The target was an antibiotic biosynthesis monooxygenase from Desulfovibrionaceae, possibly a single domain of the protein. Its binding site spanned helices, strands and loops, and the binder was a helical miniprotein of 94 residues.

Target sequence: METICVHVLFEARPGFGDRLAKVLLRLQDNSRKDSGCLQYDMHRLPDDPDQFMLYERWESQELLDAHLGAEHLAGVQKEMADVLVDKPLITIWNPLKGE

Starting binder: DDAASEDDPDRPKAFFGIYYLFARIEQIIREIRRAKEAAARGDEGAREEIRELLDRLDFLLGIARNIMEKSGSDSPEILRRYEELRAAARELSQ

Structure prediction before any mutation:
Amino acid sequence: METICVHVLFEARPGFGDRLAKVLLRLQDNSRKDSGCLQYDMHRLPDDPDQFMLYERWESQELLDAHLGAEHLAGVQKEMADVLVDKPLITIWNPLKGE
Amino acid sequence: DDAASEDDPDRPKAFFGIYYLFARIEQIIREIRRAKEAAARGDEGAREEIRELLDRLDFLLGIARNIMEKSGSDSPEILRRYEELRAAARELSQ
């Protein structure tokens, strides 16, 4: 099974950055407990307090799929909808292999 | 009036949890179709692969339904896409 990398960009509504940060930190704490989570780290853009980046690594696609079904993830989606300007940008990556 | 820059048409499209699940479900549907073709050609391992993929498909569709119900990710576009994927999955299970 190959490690899966996920990169997510979040943008809060103007002035809602601190509210989004609280939700994201809760998501981080809970996600780090999910089986197969190798890394789940939130970041905030230094020059724009309403922009955030999440970097994730998972042991396998199957364990990432199971994380997507976690109850804590479904629960935070509604809170995030109140403070996000739009849908997060989610991209999924494989590690780059030598050739 | 300086608002024109706020609606940049080149903004990257976002995938949220539900859109990731849709892409995964589409991928599994394609894998099942390929496995059914292999089984029709006599590939003995393909039948077990089809069973495993169908179980995974049911699992992911269940997650998608749960997210839509609990998160409010249930716009008409999302609901339409979900029903399209459900219909495709039903066809493959026959």

All complexes were modeled, and every binding outcome was a prediction drawn from them rather than a measurement. Mutations were made only in the binder.

The first round combined A14E and I63F, which ranked worse than the starting design. Loop residue A14 had rested against target K87, and I63, in helix 3, against target G69. The variant could not be placed reliably, so neither the added charge nor the added bulk could be singled out.

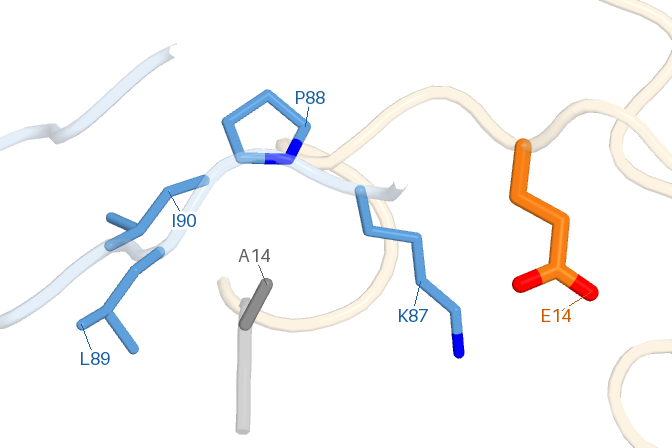
A14E laid onto the earlier pose near target K87 and P88, with the old side chain gray, the new one orange and target residues blue. In every panel, a dashed line is a polar contact in that particular model; only those that persist from model to model count as bonds in the text.

K13S with K70Y was predicted to impair binding. Loop residue K13 had no stable partner, whereas K70, in helix 3, had formed a salt bridge with target E71. Tyrosine could not preserve that charge pair, but the pose was too uncertain to establish a cause.

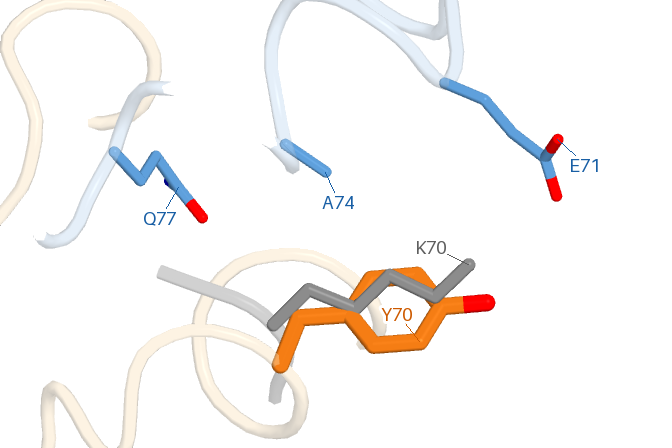
K70Y near target E71, A74 and Q77.

The single mutation R56H gave a poorer predicted binder. From helix 3, the arginine had formed salt bridges with target E62 and D65. No dependable pose emerged, but histidine, being shorter and mostly uncharged, probably served this acidic patch less well.

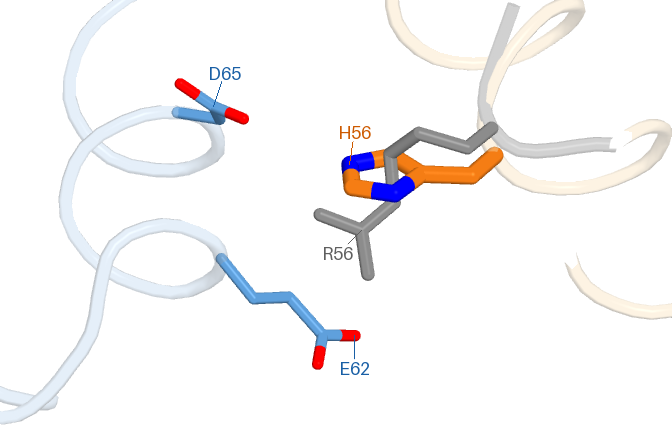
R56H near target E62 and D65.

In the fourth round, K13R and L21F together ranked worse. K13 had lacked a lasting contact, while L21, in helix 2, had packed against target L68. A phenyl ring may have crowded that leucine pairing, although the uncertain model could not confirm this.

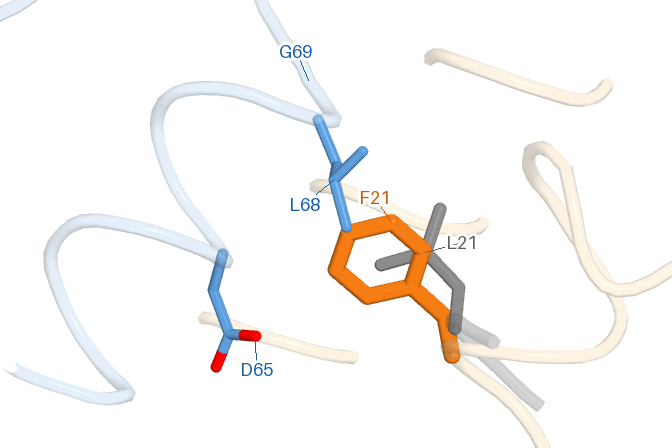
L21F near target D65, L68 and G69.

P12L left predicted binding essentially unchanged. This loop proline had made no consistent contact with the target, and the leucine variant had no trustworthy pose in which to seek a new one.

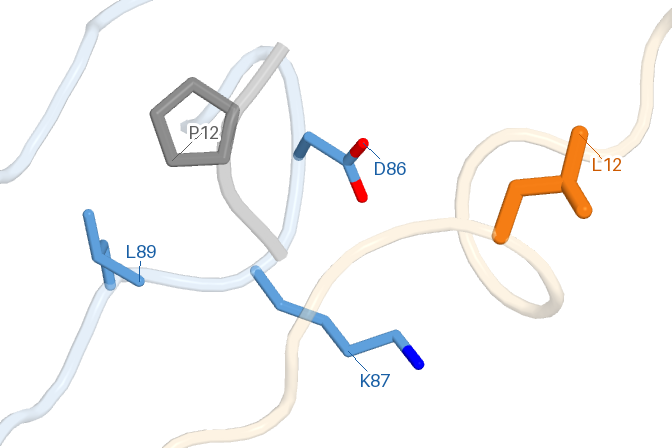
P12L laid onto the earlier pose near target D86, K87 and L89.

A14N likewise ranked about the same. It put a short amide where alanine had touched target K87, but its placement remained unresolved. The starting design was therefore still the current lead.

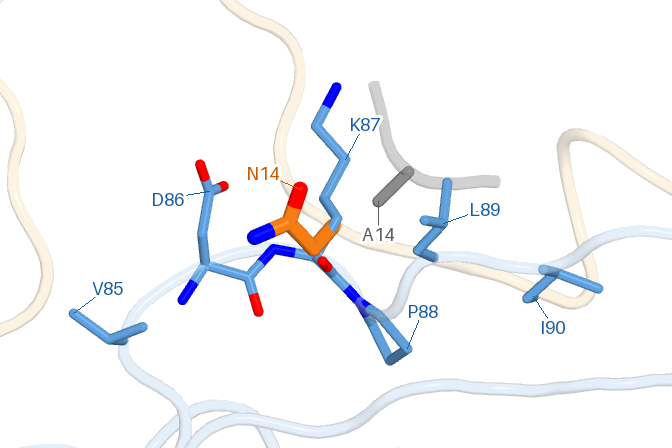
A14N laid onto the earlier pose near target D86, K87 and P88.

The seventh round paired I67M and K70A in helix 3 and produced a better predicted binder. I67 had only grazed target L68, whereas the longer, flexible methionine packed against target L73. Alanine gave up the salt bridge to target E71, showing that it was dispensable in this combination. Binder A14 and R56 also lost their packing against target K87 and E62, respectively. The new hydrophobic contact may have outweighed these losses, though neither mutation was tested alone. Both entered the current lead.

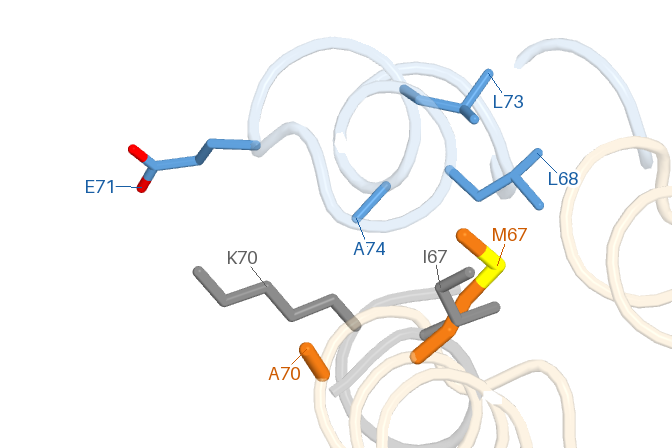
I67M and K70A near target L68, E71, L73 and A74.

R24Y with L60Y ranked far worse than this new lead. R24, in helix 2, had hydrogen-bonded to target Q61, formed a salt bridge with D65 and lain against L68 and I92. Binder L60, in helix 3, had packed against the same aspartate. No reliable pose was found, but two bulky, neutral rings plausibly suited this acidic spot poorly.

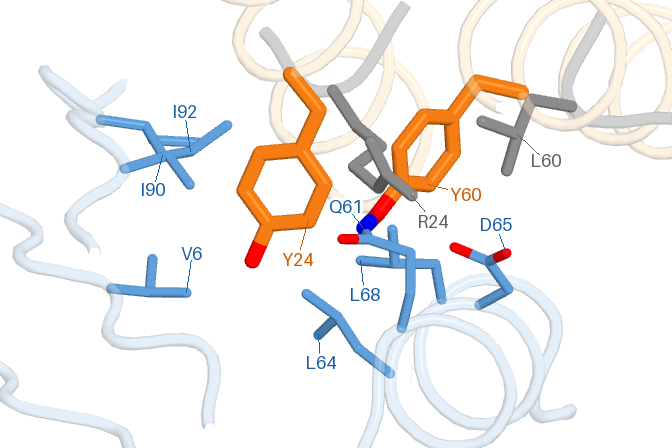
R24Y and L60Y near target Q61, D65, L68 and I92.

F15R was predicted to impair binding severely. The loop phenylalanine had packed against target A81, whose methyl group offers nothing to a charge. Losing that nonpolar contact was a likely cause, although the variant could not be positioned with confidence.

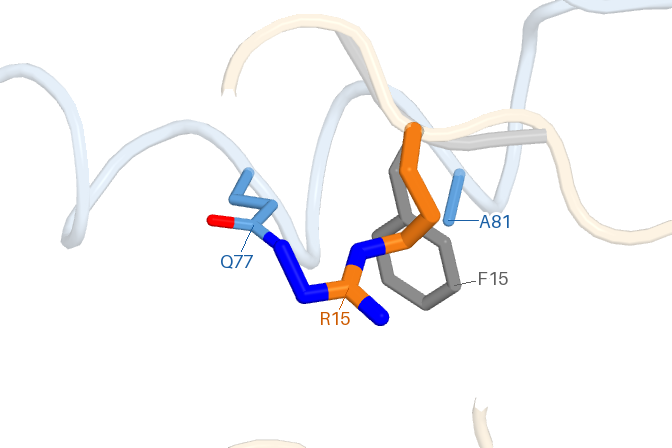
F15R near target Q77 and A81.

The tenth round, Y19R with S71D, yielded a far poorer predicted binder. Y19, in helix 2, had lain against target K87, and S71, in helix 3, against target Q77. Arginine might have been repelled by the lysine, but an unresolved pose left the contribution of each mutation unknown.

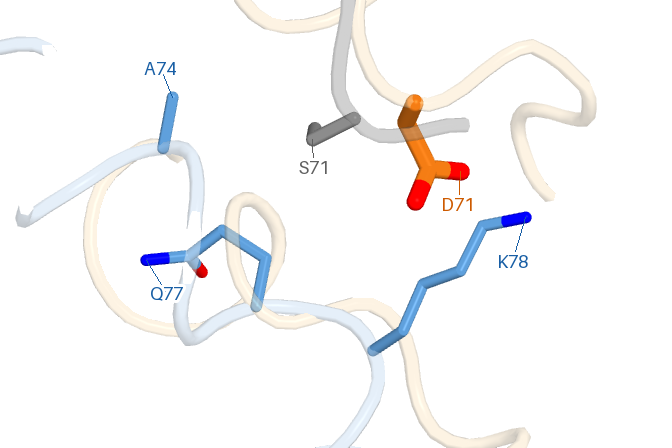
S71D laid onto the earlier pose near target A74, Q77 and K78.

G17M, in helix 2, ranked far better. Glycine had offered only a backbone hydrogen bond to target Q77. Methionine kept that bond and added packing against target L73 and Q77. Nearby, binder I18 gained a backbone hydrogen bond to Q77, binder M67 gained contacts with target A74 and Q77, and binder F16 lost touch with L73. The methionine seemingly filled vacant space, and may also have steadied the helix, which glycine tends to loosen. It was carried forward.

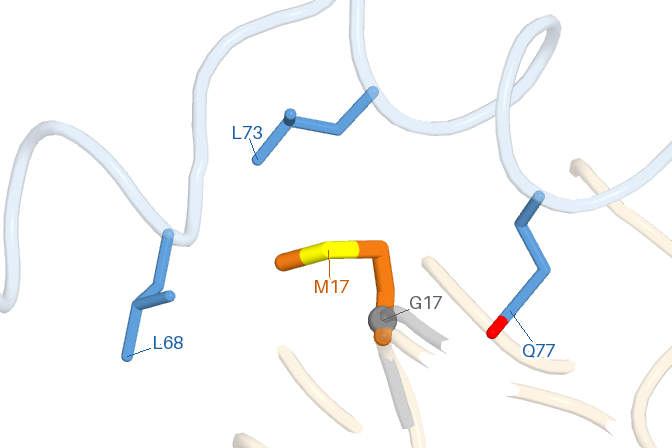
G17M near target L68, L73 and Q77.

Next, A14Q with S73V was predicted to improve binding. In the current lead, A14 had packed against target L84 and D86. Glutamine retained both contacts, hydrogen-bonded to the backbone of target K87 and formed a backbone-to-backbone bond with target A81. Valine at loop position 73 surrendered the serine's hydrogen bond to target Q77. Around them, binder I18 and Y19 gained packing on target Q77 and P88, respectively, binder S71 lost its packing on Q77, and binder K13 traded a salt bridge with target D82 for packing. Glutamine's longer reach could explain a benefit not seen with asparagine, but the backgrounds differed and S73V may have contributed. Both mutations were retained.

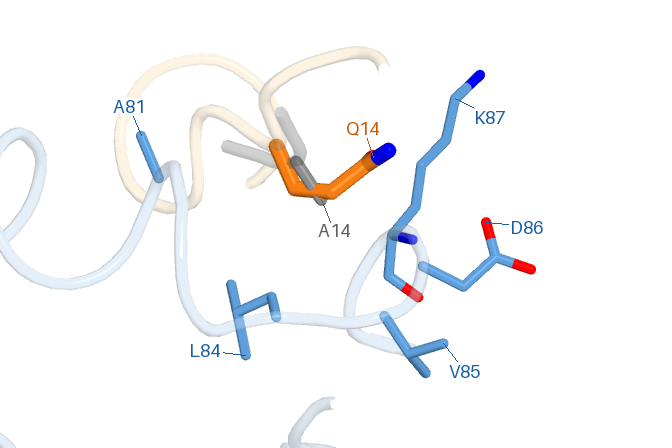
A14Q near target A81, L84, D86 and K87.

K13R alone made no appreciable difference to the ranking. Lysine had packed against target A81 and D82, while arginine kept the first contact and formed a salt bridge with the second. Competition from water may have left this charge pair worth little, and it was not adopted.

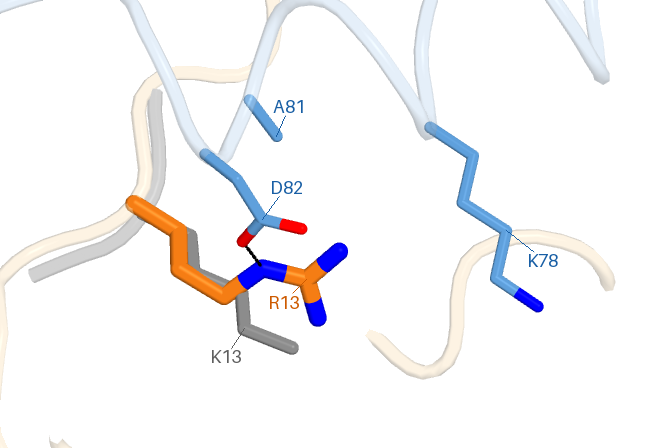
K13R near target A81 and D82.

With E49R and E52K, predicted binding again stayed level. Neither helix 3 position engaged the target before or after the charge reversals, which probably explained their neutrality. Binder K13 lost its packing against target D82, and the current lead was kept.

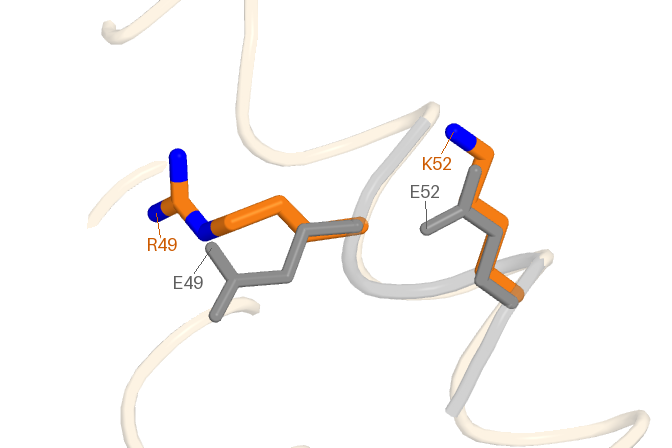
E49R and E52K, with no target residue close enough to be drawn.

K13R combined with F15M ranked worse. Arginine again paired with target D82, and methionine touched target Q77 and A81, as phenylalanine had. Elsewhere, binder Y20 lost contact with target L64, while binder E6 gained a salt bridge to target R19 and binder F59 packed on target A66. Because K13R alone had been neutral, the decline pointed to F15M, perhaps because a flexible chain covered this surface less well than a flat ring.

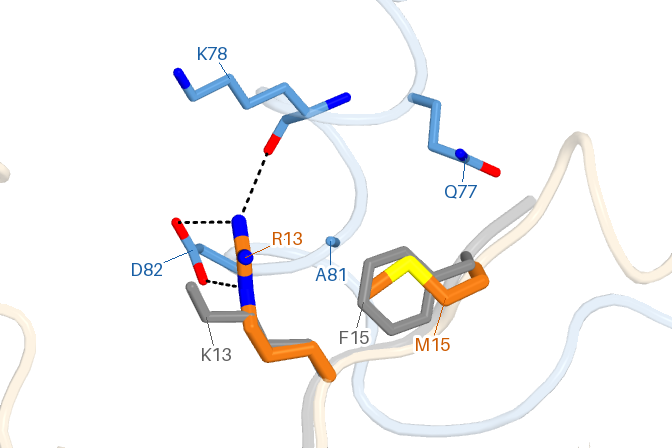
K13R and F15M near target Q77, A81 and D82.

F15M with S71F gave a far poorer predicted binder. Methionine now touched target Q77 but not A81. Phenylalanine at position 71 exchanged the serine's hydrogen bond to Q77 for packing against target A74, Q77 and K78. Binder I18 lost both its backbone bond and its packing with Q77, although binder F16 gained a backbone bond there and binder K13 swapped packing for a salt bridge with target D82. The large ring may have disturbed the arrangement around Q77, compounding the loss of F15.

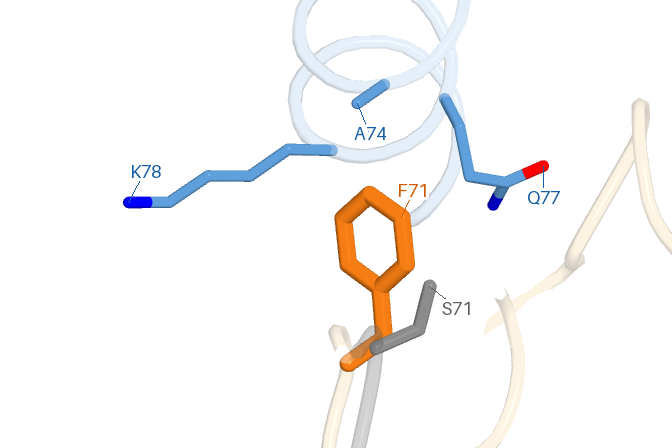
S71F near target A74, Q77 and K78.

The best design overall came from the twelfth round. It carried A14Q, G17M, I67M, K70A and S73V, ranked far better than the start and had a confidently modeled interface.

Final binder: DDAASEDDPDRPKQFFMIYYLFARIEQIIREIRRAKEAAARGDEGAREEIRELLDRLDFLLGIARNMMEASGVDSPEILRRYEELRAAARELSQ

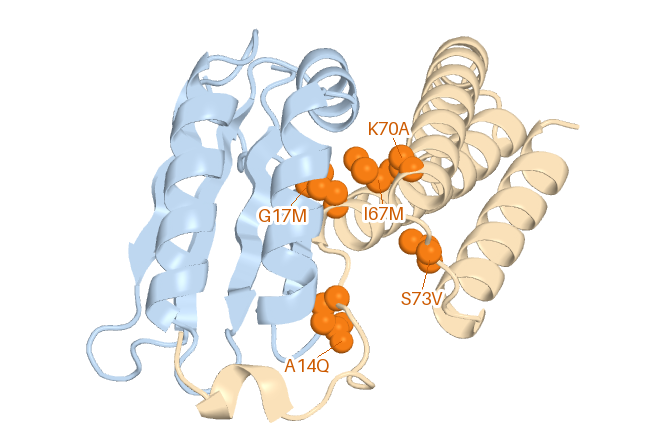
The final complex, with the target pale blue, the binder pale orange and side chains that differ from the start as orange spheres.

Taken together, the predictions favored a hydrophobic center bordered by well-placed polar groups. Binder F16 and Y20, never mutated, covered the target's strands around V6, V8, F10 and I90, with Y20 also hydrogen-bonding to target E56. Along the target helix bearing L73, A74, Q77 and A81, the preferred binder residues were methionine at 17 and phenylalanine at 15, with support from paired mutations for methionine at 67 and a small serine at 71. Target Q77 was a hub for hydrogen bonds from the binder's backbone and S71. At the edges, the models favored glutamine at 14 and tyrosine at 19 against the target loop around K87, and arginines at 24 and 56 facing target Q61 and D65. They argued against removing those arginines or the ring at 15 and, less certainly, against bulky aromatics at 21, 60, 63 and 71. A salt bridge from position 13, or charge reversals away from the interface, brought no predicted gain.